The site posed a problem of mixed chemistry: a largely helical surface where leucine, valine and aromatic side chains lay among charged and polar ones. A binder would have to cover the greasy parts without burying charges unpaired. The target was a type I restriction modification DNA specificity domain-containing protein from Clostridiaceae, possibly a single domain of it.

Target sequence: MFGDQNTNSKNLEKVYLKDISELITKGASPNWQGIEYVDDDTQTLFVTSENVREGYIDLSKKKYLMDAFNEKQKRSILNNGDFLINIVGASIGRAAQFNLDIKANINQAVALVRIKKGLVNDKYMLEYLNSPKALQMYKSMQVSVARANLSLQNINDLEILLPPMELQNQFANFVKQVDKLKFILHLV

The starting design was a 63-residue minibinder: MREIVEVLREILRLAEKLSEPALRFFQPLFEDFIDSRLGDSPWVRILRAMLRRVAERRRRRRR

A model of the two together, with the target as the first chain:
Amino acid sequence: MFGDQNTNSKNLEKVYLKDISELITKGASPNWQGIEYVDDDTQTLFVTSENVREGYIDLSKKKYLMDAFNEKQKRSILNNGDFLINIVGASIGRAAQFNLDIKANINQAVALVRIKKGLVNDKYMLEYLNSPKALQMYKSMQVSVARANLSLQNINDLEILLPPMELQNQFANFVKQVDKLKFILHLV
Amino acid sequence: MREIVEVLREILRLAEKLSEPALRFFQPLFEDFIDSRLGDSPWVRILRAMLRRVAERRRRRRR
Repeated sequence: MFGDQNTNSKNLEKVYLKDISELITKGASPNWQGIEYVDDDTQTLFVTSENVREGYIDLSKKKYLMDAFNEKQKRSILNNGDFLINIVGASIGRAAQFNLDIKANINQAVALVRIKKGLVNDKYMLEYLNSPKALQMYKSMQVSVARANLSLQNINDLEILLPPMELQNQFANFVKQVDKLKFILHLV
Repeated sequence: MREIVEVLREILRLAEKLSEPALRFFQPLFEDFIDSRLGDSPWVRILRAMLRRVAERRRRRRR
């Protein structure tokens, strides 16, 4: 019945990440900007690939930069809801979502992806970006063993399976229960 | 013990209520996701067995 027009729903629901994003960029090195680290938590939180873990941002060790960094790197100032993806080194592909009420920016080893409103369930997208399927795509995009990195063009061209919001919500609910089971099993 | 059973029941409830498009769309993700997230334990084997029975019942209804 649905085979004539929609023989493969995966193909009809594939989009490039750039096509659903209002911003894809990366940060910069503070050294090249002449900006110092400071021991002042009222300044800009500096998020690097060391902080971006699979599914969360690890703030056990915090670094701050003078707010002047934000004046030089306005495009990479973080907003709530932004996805962060590691693009350099052994941690390539680890993704997290920024949801803190803190001035923050990123270094050059982290890509920022700001998705257009209303297109994604955040839990679905976060799970997709950390999924084995996404990890395989990151591996296929990397050049030889001499360099382990992803370019912004690689991130732009990431293929996203983007089903209707209802399906995304059903997946997210399922994942939440699986995560709850995982937590309980580790306690036992 | 009770918490594990309650979570398993909720997972099965969600699986029973997935739309057919959702089930079809997510099929390539399920095995990888469960294996990568949960690993292998007696409880996970029970979950897999119960999910297989849900999927089998739903396939029979489609006919």

All structures and binding effects here were model predictions, and experiments might show otherwise. Each candidate carried one substitution and was compared with the current lead, initially the starting design, which could not be placed reliably on the target.

## Leu14 to Met

The first candidate changed the binder's Leu14, a first-helix residue with no established contacts, to Met. The substitution was predicted to be neutral and was not kept. Met14 lay against the target's Asn173, Phe174 and Gln177, but those contacts brought no clear advantage.

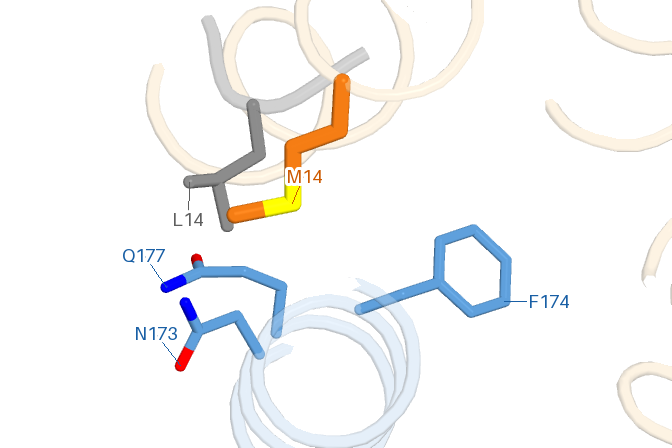
Leu14 to Met near target Asn173, Phe174 and Gln177, with the old side chain gray, the new one orange and target residues blue. These views use one predicted model apiece and draw its polar contacts as dashes; the text counts only contacts that most of the models share.

## Phe25 to Tyr

In the binder's second helix, Phe25, also without known partners, became Tyr. Predicted binding was essentially unchanged, and Phe stayed. The placement remained uncertain, leaving the added hydroxyl's role unknown.

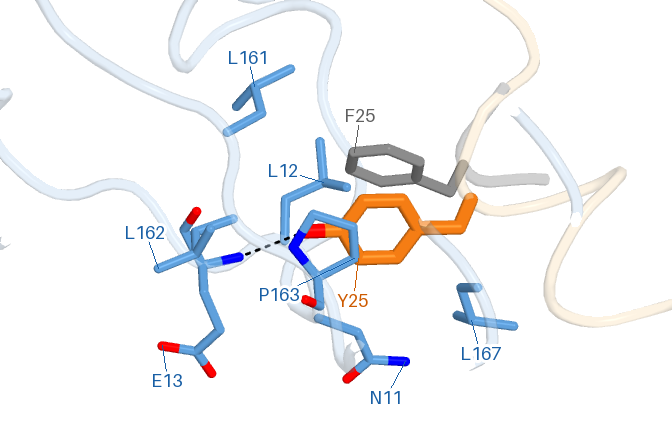
Phe25 to Tyr near target Leu12, Leu161, Pro163 and Leu167.

## Leu38 to Glu

The binder's loop residue Leu38, its contacts still undefined, was changed to Glu. This was predicted to destabilize the complex and was dropped. No dependable pose emerged, though a charge may have been a poor replacement for nonpolar surface.

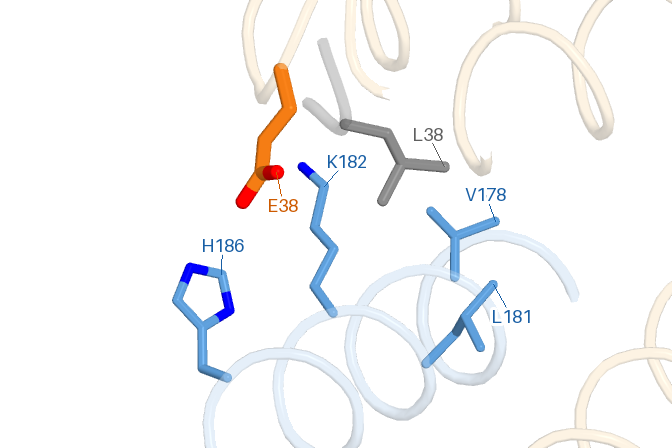
Leu38 to Glu near target Val178, Leu181 and Lys182.

## Leu18 to Asp

Asp replaced the binder's Leu18, which had no assignable contacts in the first helix. The substitution was predicted to be deleterious, so Leu remained. The position on the target stayed unresolved, but Asp is short, charged and unfavorable in helices, any of which could have mattered.

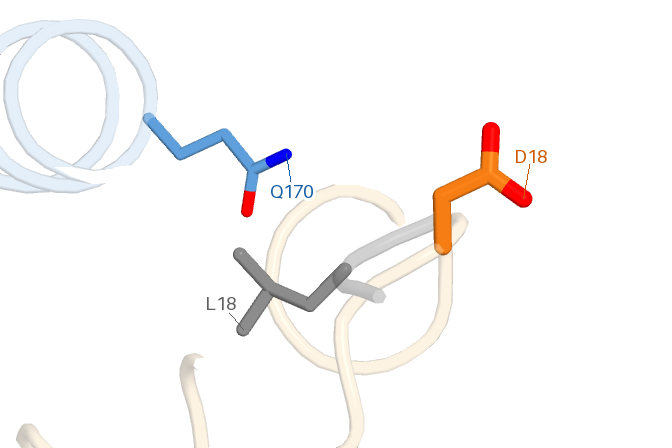
Leu18 to Asp near target Gln170.

## Phe26 to Val

This candidate changed the binder's Phe26, in the second helix and without defined partners, to Val. It was predicted to diminish binding and was set aside. Losing a broad aromatic ring was a plausible cause, although no trustworthy pose supported that inference.

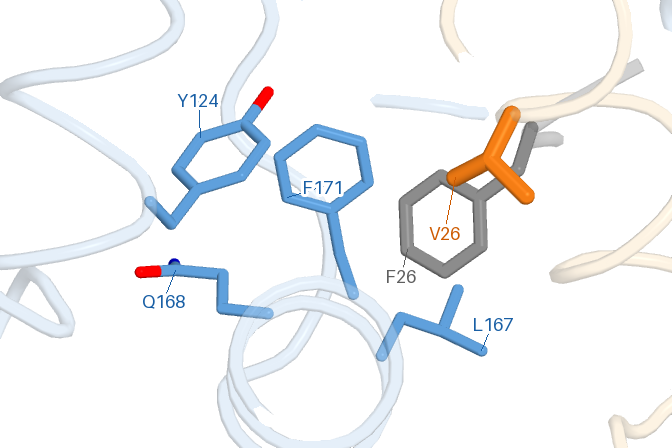
Phe26 to Val near target Tyr124, Leu167 and Phe171.

## Glu10 to Asp

The binder's Glu10, in the first helix and with unknown contacts, was shortened to Asp. The predicted effect was neutral, and the current lead stood. The charge was conserved, and the binding arrangement was still unclear.

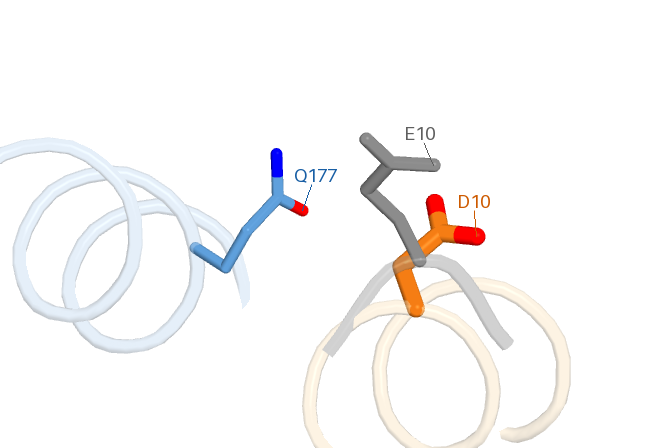
Glu10 to Asp near target Gln177.

## Ser41 to His

Ser41, a binder loop residue with no established partner, became His. The substitution was predicted to stabilize the complex, and this candidate became the current lead. The binder now had a credible placement, with His41 against the target's Leu185. The ring probably supplied a packing surface that the small serine could not.

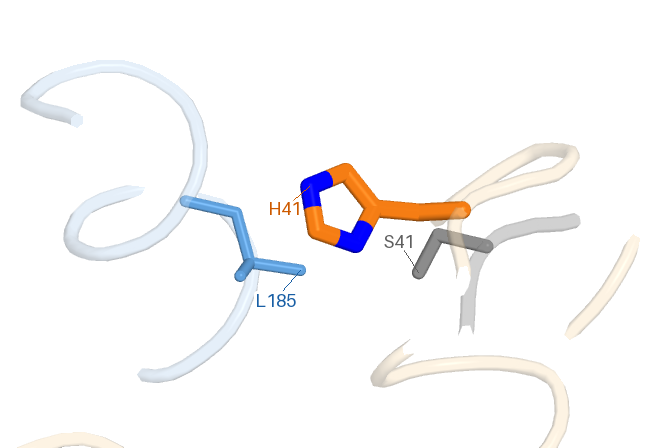
Ser41 to His beside target Leu185.

## Glu10 to Met

In the current lead, the binder's Glu10 rested against the target's Gln177. Changing it to Met was predicted to diminish binding, so Glu was retained. The candidate could no longer be placed reliably, and the contacts did not reveal why.

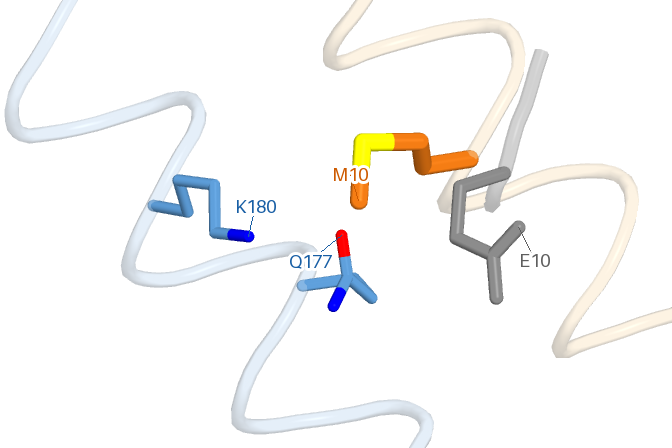
Glu10 to Met, laid onto the earlier design's pose, near target Gln177 and Lys180.

## Ser19 to Thr

The binder's Ser19, which grazed the target's Leu167 and Gln170 from the first helix, was changed to Thr. This was predicted to be deleterious and was discarded. The pose became uncertain; perhaps the branched side chain fitted that part of the helix poorly.

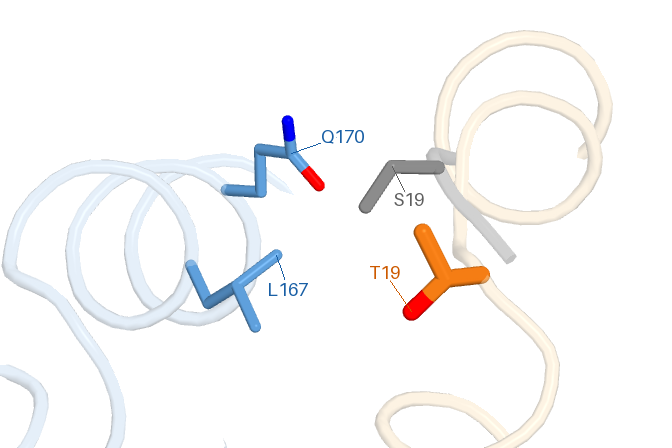
Ser19 to Thr near target Leu167 and Gln170.

## Phe33 to Ala

Phe33, in the binder's second helix, lay against the target's Phe174, Val175 and Val178. Replacing it with Ala was predicted to boost binding greatly, and the candidate became the current lead, retaining His41.

Ala33 only brushed those residues and Glu127. Elsewhere, the binder's Leu29 reached the target's Phe171, and its Leu51 reached Phe174. The binder's Leu8 left target Leu181, while its Arg37 moved away from the like-charged Lys182. The bulky ring had probably kept the surfaces from settling together, so even a hydrophobic contact could be worth losing.

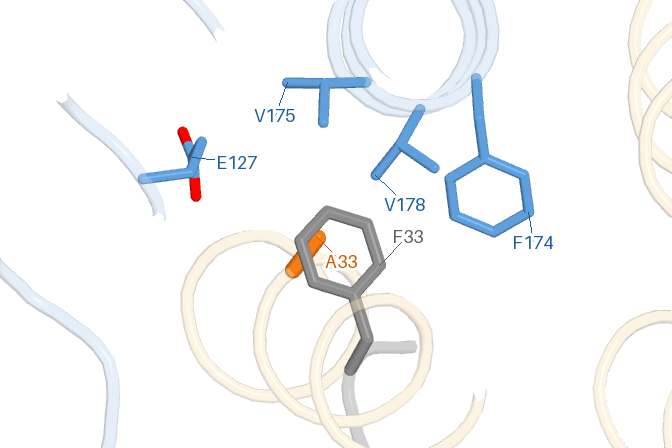
Phe33 to Ala near target Glu127, Phe174, Val175 and Val178.

## Pro28 to Glu

The binder's Pro28, in the second helix, had no persistent target contact. Its replacement by Glu was predicted to destabilize the complex and was not adopted. Glu28 found no steady partner either, but the first helix shifted: binder Val7 traded target Gln177 for Ile184, and binder Leu8 and Ile11 met Leu181. Proline may have helped indirectly by shaping the backbone.

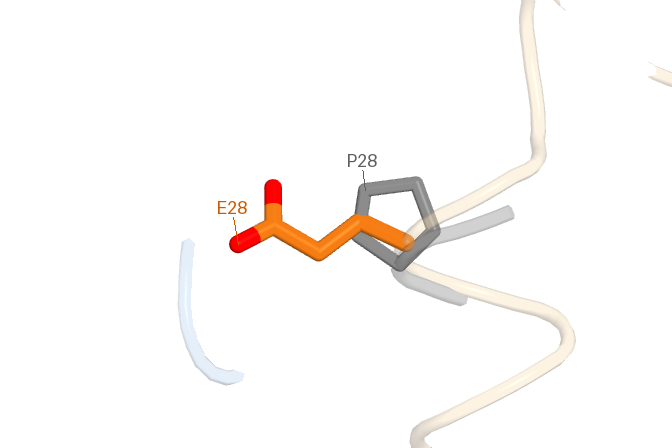
Pro28 to Glu, with no target residue close enough to be drawn.

## Glu3 to Leu

Early in the binder's first helix, Glu3 leaned on the target's Ile184. A change to Leu was predicted to leave binding about the same, and Glu stayed. Leu3 made only glancing contact with Ile184, so its greater hydrophobicity apparently went unused.

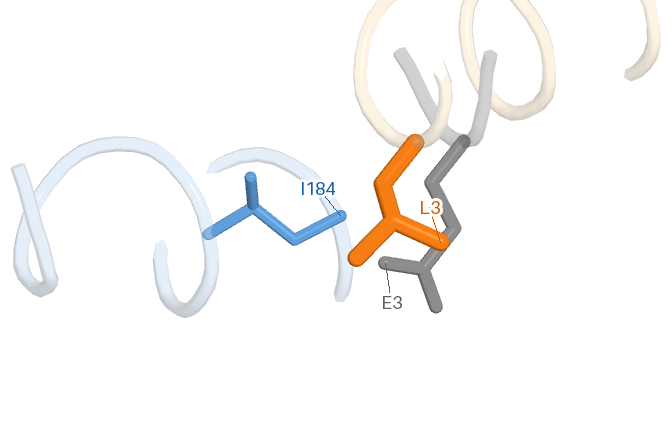
Glu3 to Leu beside target Ile184.

## Arg37 to Gln

From the binder's second helix, Arg37 formed salt bridges with the target's Glu127 and Asp179 and lay against Val178, close to the like-charged Lys123. Substituting Gln was predicted to destabilize the complex severely, and Arg was kept. The candidate had no reliable placement. Shorter and uncharged, Gln could not form those salt bridges, which likely outweighed any repulsion from Lys123.

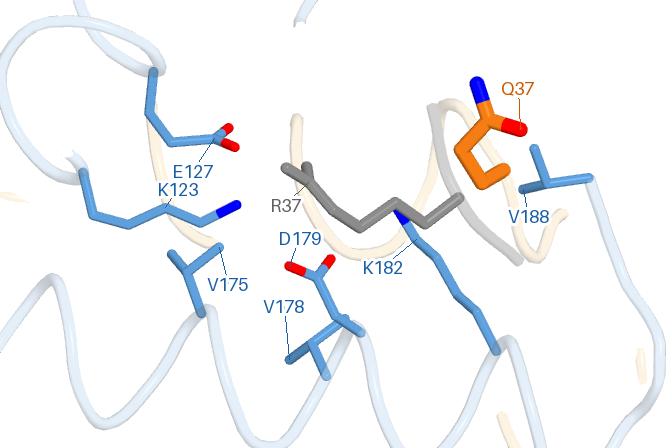
Arg37 to Gln near target Lys123, Glu127, Val178 and Asp179.

## Val7 to Ala

The binder's Val7 nestled against the target's Gln177, Lys180 and Leu181 from the first helix. Trimming it to Ala was predicted to diminish binding sharply, so the current lead stood.

Ala7 retained only Leu181. Binder Leu8 and Ile11 also met Leu181, and binder Leu14 took up Gln177 as Glu10 lost it. Valine's branches probably filled a space that this rearrangement could not make up for.

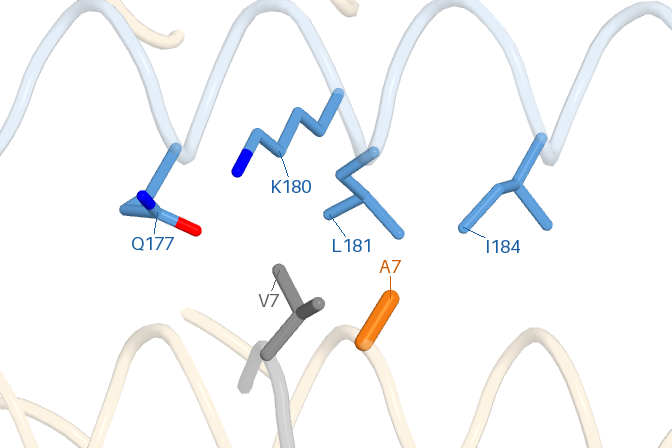
Val7 to Ala near target Gln177, Lys180, Leu181 and Ile184.

## Glu10 to Ala

The binder's Glu10, still against the target's Gln177, was changed to Ala. This was predicted to be neutral and was not carried forward. Ala10 kept the contact, suggesting that the charge was dispensable. In earlier backgrounds Asp had been tolerated and Met had not, so a long nonpolar side chain may have been the difficulty.

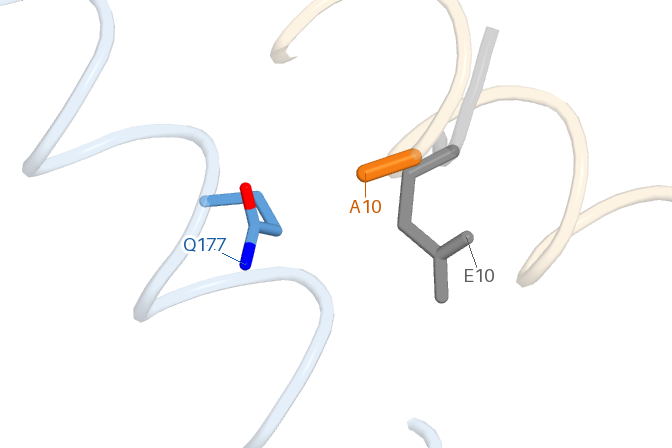
Glu10 to Ala beside target Gln177.

## Ala22 to Tyr

Ala22, in the loop between the binder's first and second helices, just reached the target's Leu167. The change to Tyr was predicted to be beneficial, making this candidate the current lead.

Tyr22 lay against the target's Leu12, Pro164 and Leu167. Binder Leu14 gained Gln170 and binder Leu18 gained Leu167 and Phe171, while binder Phe26 lost Tyr124 and Leu167 and binder Ile34 lost Phe174. The ring probably covered a nonpolar patch that alanine had left open.

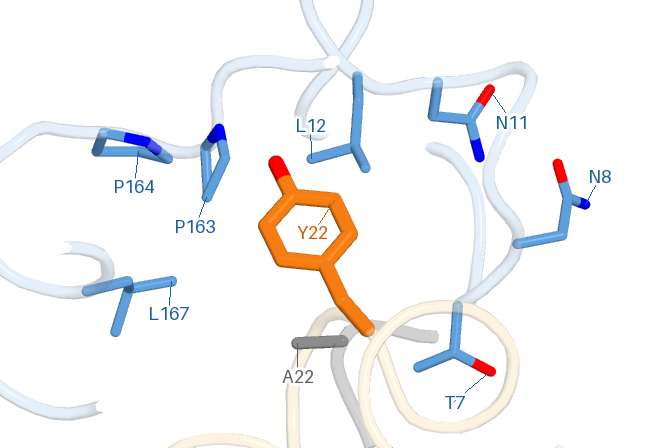
Ala22 to Tyr near target Leu12, Pro164 and Leu167.

## What the target wanted

The best design overall combined Ser41 to His, Phe33 to Ala and Ala22 to Tyr. It was predicted to bind far better than the start, with a confidently modelled interface.

Final sequence: MREIVEVLREILRLAEKLSEPYLRFFQPLFEDAIDSRLGDHPWVRILRAMLRRVAERRRRRRR

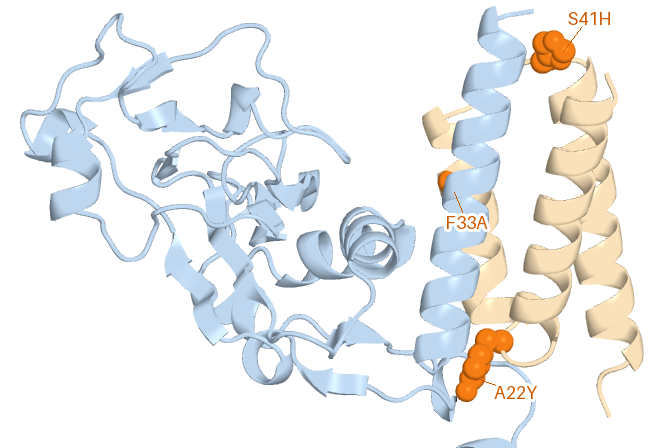
The final complex, with the target pale blue, the binder pale orange and side chains that differ from the start as orange spheres.

The predictions favored nonpolar coverage of the target helix running from Leu167 to Leu185. The binder's Val7, Ile11, Leu14 and Leu18 supplied it from the first helix, joined by Phe26, Leu29, Phe30, Ile34 and Leu38. Rings suited both ends: binder Tyr22 and Phe25 near the target's Leu12, and binder His41 and Trp43 on its Leu185.

They also favored a small side chain at binder position 33 and a long, positive one at 37 to pair with the target's Glu127 and Asp179, while positions 3 and 10 allowed some latitude. They argued against shrinking binder residues 7 or 26, placing acids at 18 or 38, and introducing Met at 10, Thr at 19 or Glu in place of Pro28.